Designing a minibinder against Acidianus PqqD

How can a small protein cover a surface that mixes exposed strand backbone, oily side chains and scattered charges? It must find partners for the polar groups it buries while fitting closely over the nonpolar ones. That is the problem posed by this site on PqqD, the pyrroloquinoline quinone biosynthesis peptide chaperone from Acidianus. Every structure and binding outcome here comes from computation, and none from experiment.

Target sequence: MSFFNIKNKVKLRKEKNGTVLFDIENEKVYVLNSTAEEIINKIKEGKSLEEIIKELKEEYQDPENKIEDDVRKFIDNLREAGILVDSK

Starting binder, 93 residues: QEITPEEREQLRELFKNPRVVALIAAAAYEIAERTGNLMIDIFELPPELLRIIIKYAGRLLKLVKEGSATEEEIEEIRSELAEEIEKYYREQQ

This is the structural model for those sequences.
């Protein structure tokens, strides 16, 4: 199972229509859509990658089977940006 | 055309004001929804879109610093910015 933490230096700010991630160390600013907000919230709740994918598949129709790839790509992008780190 | 160092610094300054951040976040959220992206890296946006955002965010910042920003004026700026973003994507087709 794959677990992640948000780096302590990353600040999250909830806005009316999205969430802003401030990566102060790297001076980067990201804005998340509603689905990405759900993924981040599930990470903060301590859910594994596999649990996140399973729960999203239960919430949304996935006729093209894209949810897993989208979640994995999103998480990989955040890992490459230094926002997420792997945990046990 | 890439944004200049001056435009990049202007963008960093805009992120220091909470009301301006809210405007930029709403704009980027709309862009993420229109493009099917889960997230938008603000500094990686196409320069033309960044300049649009900087223009309207700068206008809001000026009103906030002058003590002139009413909710009506903020909503007008947000609405005009949304229209310019829609126009940008319509012209891309």
């Amino acid at each position: 199972m794959s677990f992640f933490n948000i780096k302590n230096k990353v600040k999250l700010r909830k806005e009316k229509n999205g969430t802003v991630l401030f990566d102060i160390e790297n001076e980067k600013v990201y804005v998340l859509n509603s689905t990405a907000e759900e993924i981040i919230n599930k990470i903060k709740e301590g859910k594994s990658l596999e649990e996140i994918i399973k729960e999203l598949k239960e919430e949304y129709q996935d006729p093209e089977n894209k949810i897993e790839d989208d979640v994995r790509k999103f998480i990989d992008n955040l890992r490459e940006a230094g926002i997420l780190v792997d945990s046990k | 055309q890439e944004i200049t160092p001056e435009e990049r610094e202007q963008l960093r300054e805009l992120f220091k004001n909470p009301r301006v951040v809210a405007l930029i976040a709403a704009a980027a959220y709309e862009i993420a929804e229109r493009t099917g992206n889960l997230m938008i890296d603000i500094f990686e946006l196409p320069p033309e879109l960044l300049r649009i955002i900087i223009k309207y965010a700068g206008r809001l910042l000026k009103l906030v610093k002058e003590g002139s920003a009413t909710e009506e004026e903020i909503e007008e700026i947000r609405s005009e910015l949304a229209e310019e973003i829609e126009k940008y994507y319509r012209e891309q087709q």

In the starting model, binder residues 38 to 42 run alongside target residues 29 to 33, joined by backbone hydrogen bonds, while the binder's second helix lies across the neighbouring sheet. All mutations are in the binder. Each variant is made from and compared with the baseline, the best design up to that point.

1. Q: Is it true that p.Asn37Tyr + p.Ile42Ser would leave binding unaffected? A: No, predicted binding drops sharply. Binder Asn37 hydrogen-bonds to the backbone of target Asn33, and binder Ile42 pairs with target Val29 while covering Val29 and Val31. The variant cannot be placed reliably, so its contacts are unknown. Stripping nonpolar cover from those valines is one plausible cause.

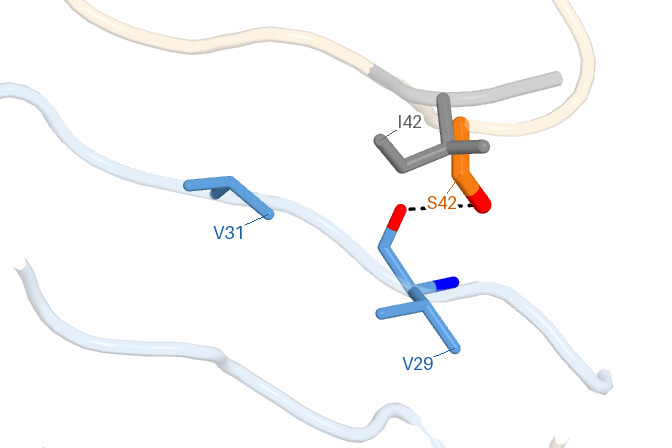
The p.Ile42Ser site beside target Val29 and Val31, with the old side chain gray, the new one orange and target residues blue. Each close-up shows one of several predicted models, with close polar atoms joined by dashes; the text counts only contacts that most of the models share.

2. Q: Would p.Val21Asp + p.Glu33Leu improve, impair or maintain binding? A: It likely impairs it severely. Binder Val21 rests against target Arg13 and Phe22. Aspartate keeps these neighbours and forms salt bridges with target Lys11 and Arg13, but the binder shifts and loses its Ala28 contact with target Val31. Position 33 goes from marginal contact to nothing lasting. The new bridges may not repay placing a charge against phenylalanine.

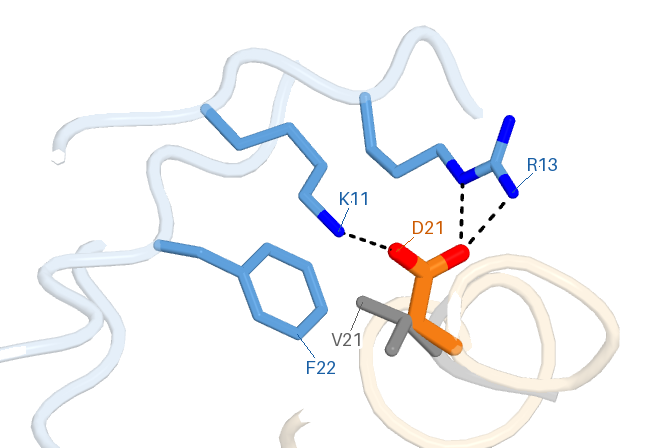
The p.Val21Asp site near target Lys11, Arg13 and Phe22, with the old binder overlaid on the new pose.

3. Q: Does p.Ala25Trp + p.Tyr29Phe cost us anything in binding? A: Yes, a great deal in the model. Binder Trp25 reaches beyond target Glu15 to Val20 and Val29. Binder Phe29 trades the tyrosine's contacts with target Asn33 and Ser34 for others, including Val20 and Val31. Binder Val21 meanwhile loses target Phe22, suggesting that the added bulk disturbs how the helix sits.

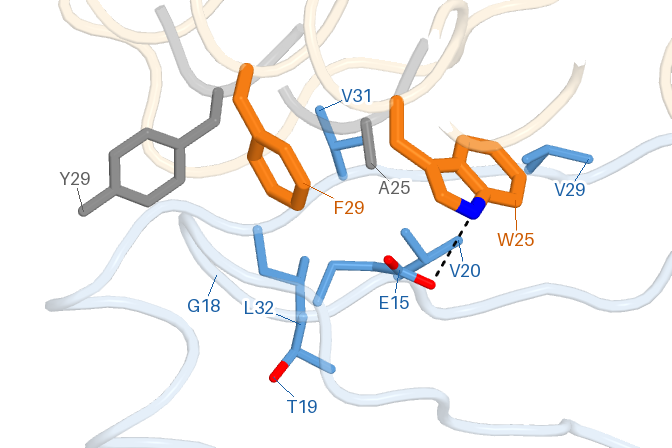
The p.Ala25Trp + p.Tyr29Phe sites among target Glu15, Val20, Val29 and Val31.

4. Q: What is the expected affinity change for p.Phe15Leu + p.Tyr29Gln? A: A decrease. Leucine, in the binder's first helix, still meets target Val29. Glutamine replaces the tyrosine's broad contact with hydrogen bonds to the backbone of target Asn17, Gly18 and Leu32. Both mutations remove an aromatic ring, and their effects cannot be separated.

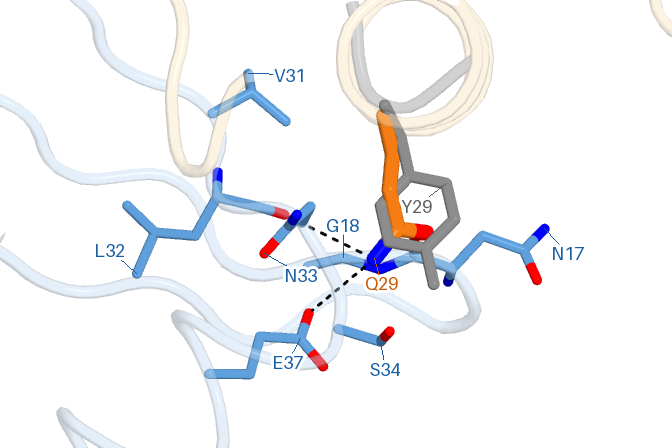
The p.Tyr29Gln site near target Asn17, Gly18 and Leu32.

5. Q: Would binding be unaffected by p.Ala32Met + p.Leu38Arg? A: No, it is predicted to fall. Binder Ala32 only grazes target Asn33, whereas methionine reaches target Val31, Leu32 and Asn33. Binder Arg38 keeps its backbone bond and bridges to target Asp70, but gives up leucine's fit against target Thr35 and Phe74. That patch may value nonpolar contact above a charge pair.

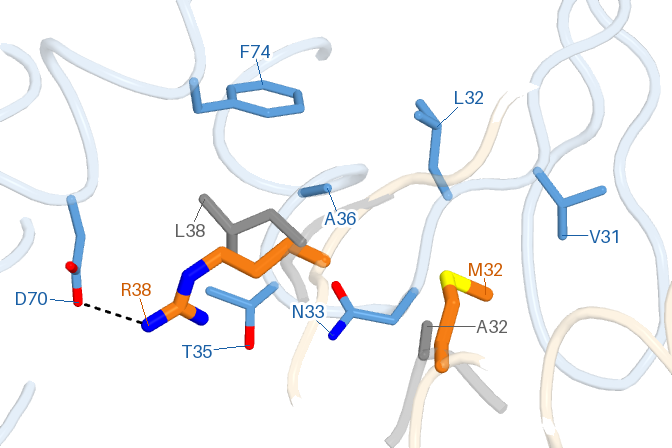
The p.Ala32Met + p.Leu38Arg sites with target Val31, Asn33, Asp70 and Phe74.

6. Q: Is p.Val21Thr + p.Tyr29Gln likely to improve, impair or maintain binding? A: It likely impairs it greatly. Binder Thr21 retains target Arg13 but loses Phe22, while binder Gln29 bonds to the backbone of target Asn17. Threonine is shaped like valine, so the result hints, as aspartate did, that polarity is unwelcome here.

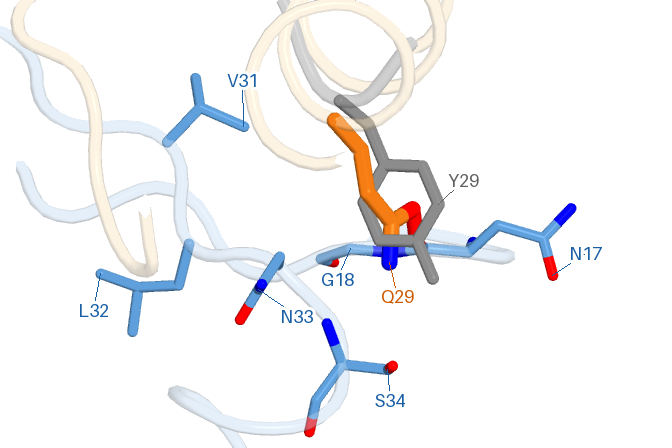
The p.Tyr29Gln site beside target Asn17 and Asn33.

7. Q: Is there a binding cost to p.Phe15Arg + p.Leu38Pro? A: Yes, a heavy one is predicted. Binder Arg15 still touches target Val29, but brings a charge to a nonpolar partner. Binder Pro38 preserves the backbone bond to target Asn33 and the contact with Phe74, yet no longer reaches target Thr35 or Asp70. Either change could be responsible.

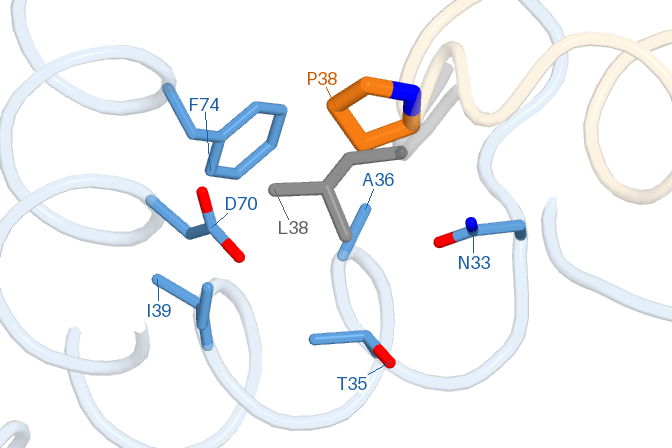
The p.Leu38Pro site with target Asn33, Thr35, Asp70 and Phe74.

8. Q: What affinity change is expected for p.Ile40Lys + p.Glu44Asn? A: A large decrease. Binder position 40 keeps its backbone bond to target Val31, and position 44 stays at the fringe of target Lys28, so the contacts do not explain it. Possibly lysine supports the binder's short strand less well than isoleucine, whose β-branched side chain favours extended backbone.

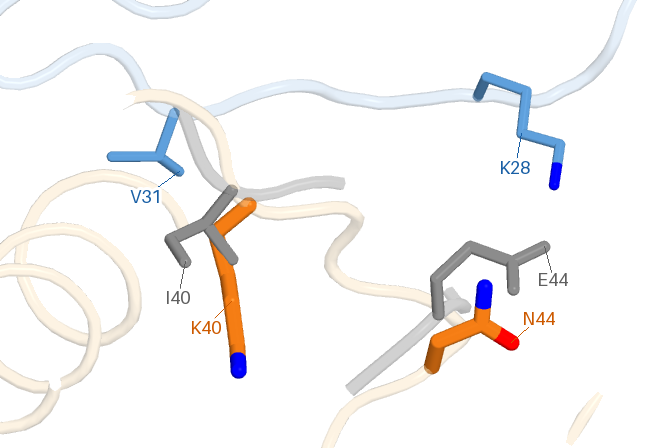
The p.Ile40Lys + p.Glu44Asn sites beside target Val31 and Lys28.

9. Q: Is it true that p.Arg12Tyr + p.Tyr29Arg would leave binding as it is? A: No, modelled binding declines. Binder position 12 exchanges a salt bridge with target Glu27 for a hydrogen bond to its backbone. Binder Arg29 bonds to the backbone of target Asn17 and bridges to target Glu37, but leaves Gly18 and Asn33. These polar gains apparently fall short of what is surrendered.

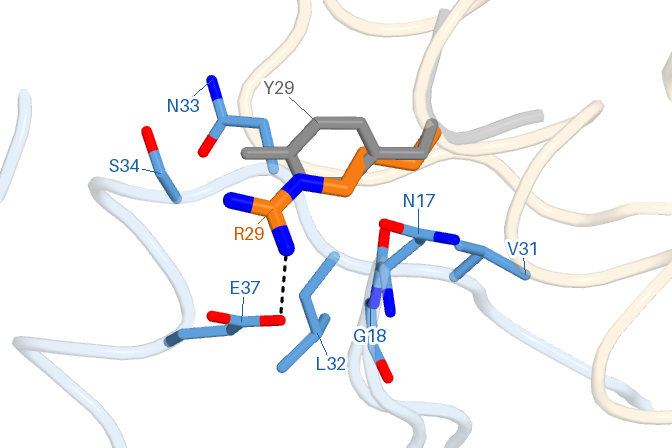
The p.Tyr29Arg site near target Asn17, Ser34 and Glu37.

10. Q: Would p.Tyr29Gln + p.Ala57Gly improve, impair or maintain binding? A: It likely impairs it. Here binder Gln29 only leans against target Asn33, without the hydrogen bonds seen earlier. Position 57, in the binder's third helix, has no persistent target contact either way, although glycine could loosen that helix.

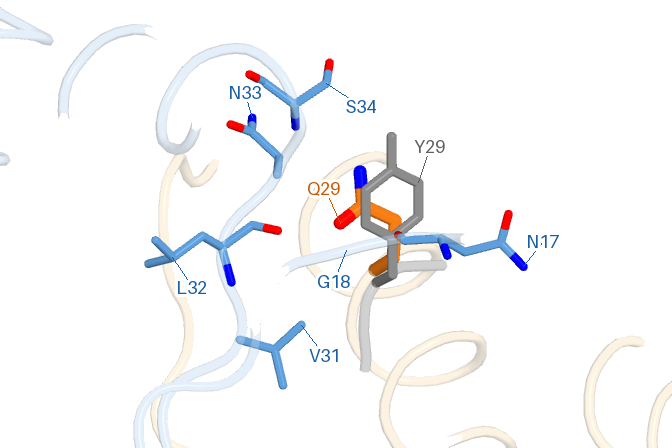
The p.Tyr29Gln site with target Asn17, Gly18 and Asn33.

11. Q: Does p.Met39Tyr + p.Ile42Arg cost any binding? A: Yes, the predicted loss is large. Binder Met39 normally nestles among target Tyr30, Leu32, Phe74 and Leu78, and no dependable arrangement emerges for the variant. A rigid tyrosine may not fit that pocket, and arginine seems a poor substitute for isoleucine over target Val29 and Val31.

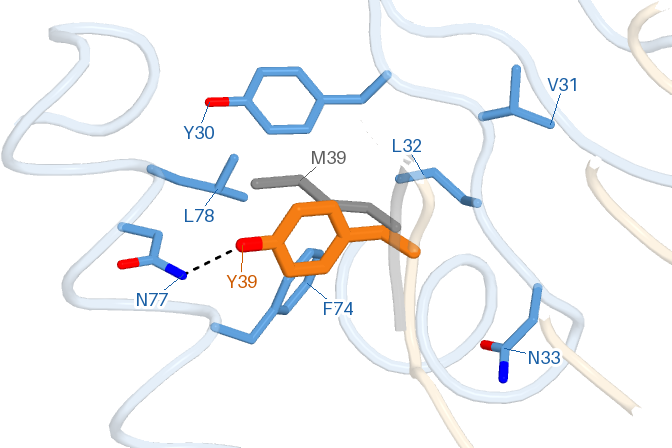
The p.Met39Tyr site among target Tyr30, Leu32, Phe74 and Leu78.

12. Q: What is the expected affinity change for p.Ala28Leu + p.Ile40Leu? A: A steep decrease. Binder Leu28 touches target Val31 as alanine does, and binder Leu40 adds side-chain contact to its backbone bond there. Binder Ile42, however, loses that same valine. The leucines may crowd it, and position 40 again lacks its β-branch.

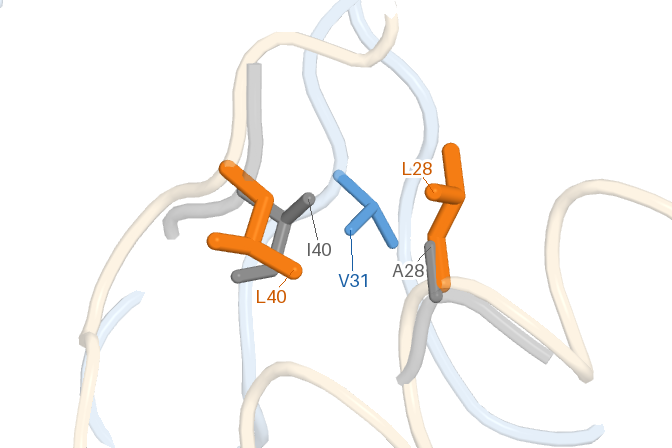
The p.Ala28Leu + p.Ile40Leu sites around target Val31.

13. Q: Would p.Phe15Tyr + p.Phe43Leu leave binding unaffected? A: Yes, essentially, according to the model. Binder Tyr15 keeps an aromatic ring against target Val29. Leucine at binder position 43 forfeits only faint contact with target Glu27 and Val29. Binder Ile42 loses target Val31 here too, so that loss need not be costly. The baseline stays.

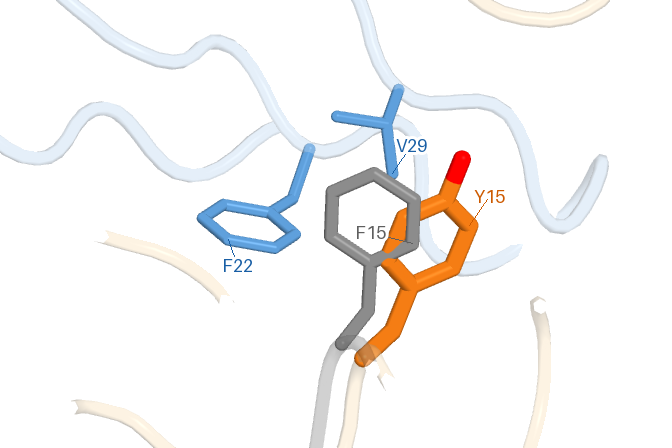
The p.Phe15Tyr site beside target Phe22 and Val29.

14. Q: Is p.Ala32Leu + p.Leu38Met likely to improve, impair or maintain binding? A: It likely improves it. Binder Leu32 spans target Val31, Leu32 and Asn33, which alanine hardly reaches. Binder Met38 keeps the backbone bond and target Thr35 and Phe74, leaves Asp70, and settles against Asn33 and Ala36. Better nonpolar filling seems to outweigh the loss of binder Asn37's hydrogen bond, though neither mutation can claim sole credit. Both enter the baseline.

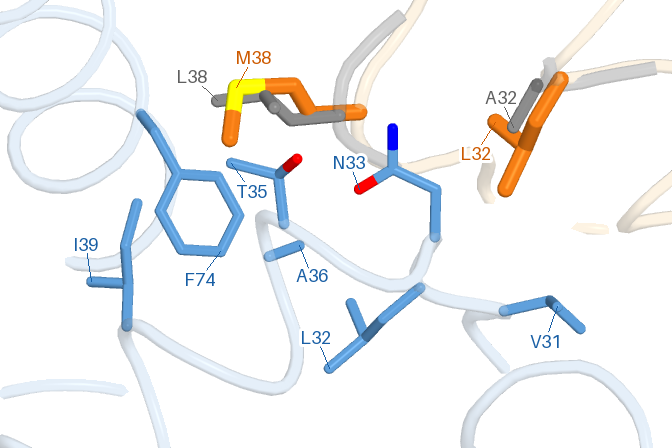
The p.Ala32Leu + p.Leu38Met sites with target Val31, Asn33, Ala36 and Phe74.

15. Q: Does p.Ala25Arg + p.Ile40Trp cost us binding? A: Yes, predicted binding falls steeply. In the baseline, binder Ala25 sits against target Glu15 and binder Ile40 pairs with target Val31. The variant yields no trustworthy complex. Arginine could in principle pair with that glutamate, but both replacements are probably too bulky.

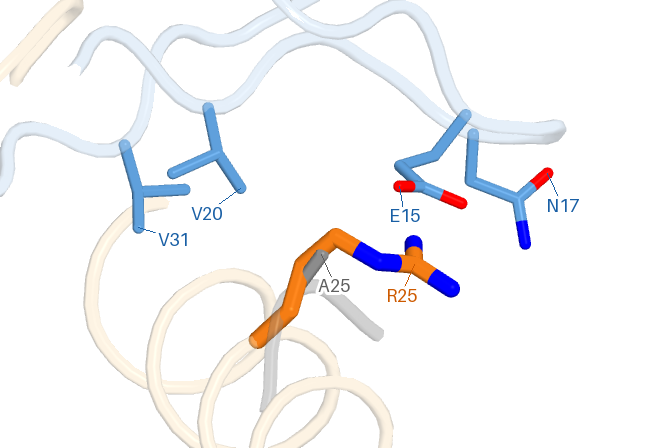
The p.Ala25Arg site near target Glu15, Asn17 and Val20.

16. Q: What affinity change is expected for p.Tyr29Asn + p.Met38Gly? A: A decrease. Binder Asn29 bonds to the backbone of target Asn17 but lacks the tyrosine's wider coverage. Binder Gly38 keeps only its backbone bond to target Asn33, abandoning Thr35, Ala36 and Phe74. As with arginine and proline, reduced cover of that patch is a plausible cause.

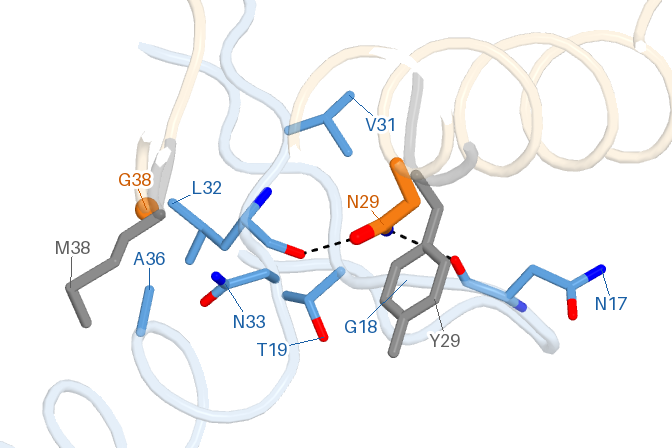
The p.Tyr29Asn + p.Met38Gly sites near target Asn17, Asn33 and Ala36.

17. Q: Is it true that p.Arg12Val + p.Asp41Pro would leave binding unaffected? A: Yes, the prediction is essentially unchanged. The binder's salt bridges to target Glu27 and Lys28 both disappear, while binder Pro41 retains aspartate's contact with target Tyr30. Such charge pairs may add little because water competes for them. The baseline stays.

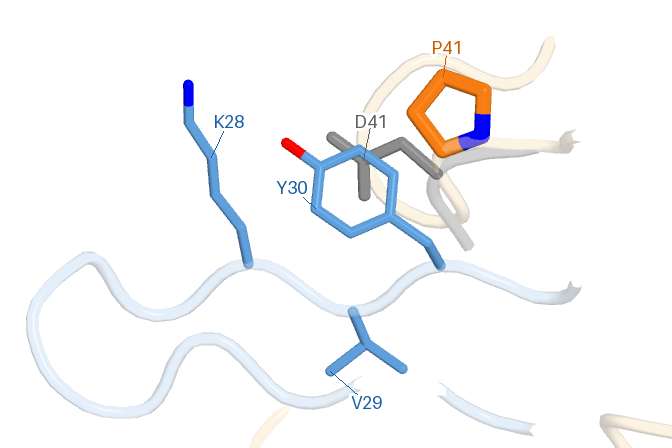
The p.Asp41Pro site beside target Lys28 and Tyr30.

18. Q: Would p.Leu32Gln + p.Asn37Phe improve, impair or maintain binding? A: It likely maintains it. Binder Gln32 replaces leucine's nonpolar contacts with a hydrogen bond to the backbone of target Val31, perhaps an even trade. Binder position 37 merely brushes target Asn33 before and after. Neither mutation is adopted.

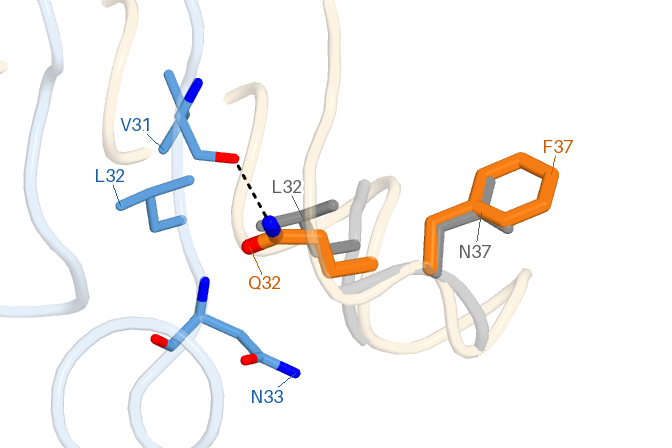
The p.Leu32Gln + p.Asn37Phe sites with target Val31, Leu32 and Asn33.

19. Q: Does p.Tyr29Gln + p.Ile40Val cost anything in binding? A: No, it is predicted to gain. Binder Gln29 trades the ring's contacts with target Gly18 and Asn33 for hydrogen bonds to the backbone of target Asn17 and Leu32. Binder Val40 keeps the pairing with target Val31, and binder Asp41 adds a bond to the backbone of target Val29. A smaller β-branched residue may let the strand seat better. Earlier Gln29 variants lost ground with other partners and another baseline, so the credit stays with the combination, which is kept.

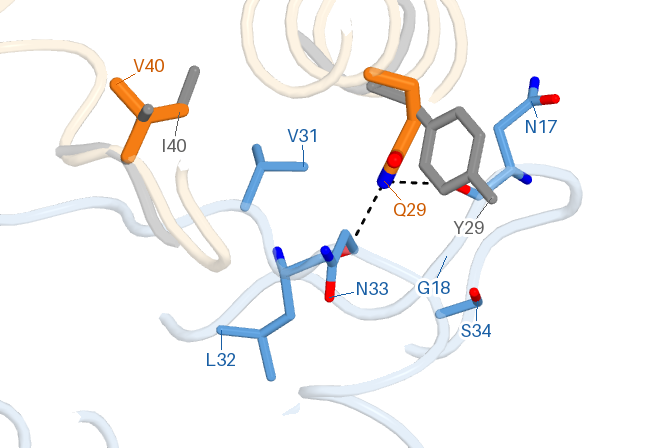
The p.Tyr29Gln + p.Ile40Val sites with target Asn17, Val31 and Leu32.

The best design overall is variant 19, which differs from the start by p.Tyr29Gln + p.Ala32Leu + p.Leu38Met + p.Ile40Val. It is predicted to bind better than the start, through a confidently modelled interface.

Final binder sequence: QEITPEEREQLRELFKNPRVVALIAAAAQEILERTGNMMVDIFELPPELLRIIIKYAGRLLKLVKEGSATEEEIEEIRSELAEEIEKYYREQQ

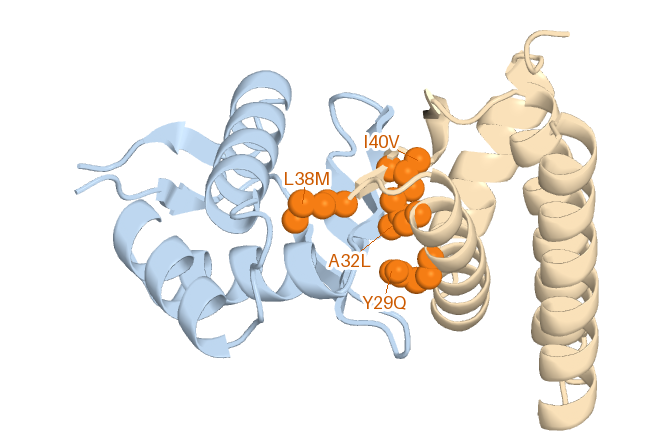
The whole final complex, with the target pale blue, the binder pale orange and side chains that differ from the start as orange spheres.

What does this target want from a binder? Because mutations came in pairs, each preference is an inference. The predictions favour backbone pairing from binder positions 38, 40 and 42 to target Asn33, Val31 and Val29, backed by well-fitted nonpolar side chains. That means methionine or leucine at 38 against target Phe74, methionine at 39 in the pocket of target Tyr30, Leu32, Phe74 and Leu78, valine or isoleucine at 40, and isoleucine at 42.

Along the binder's helices, they favour an aromatic ring at 15, valine at 21, alanine at 25 and 28, and leucine or glutamine at 32. Glutamine at 29 can satisfy exposed target backbone, but comes out ahead only alongside Val40, Leu32 and Met38 in the binder. The salt bridges from binder positions 12 and 41 appear dispensable. The predictions argue against polar residues at 21 and 42, extra bulk at 25 and 28, losing the β-branch at 40, and giving up nonpolar contact at 38 for a charge pair.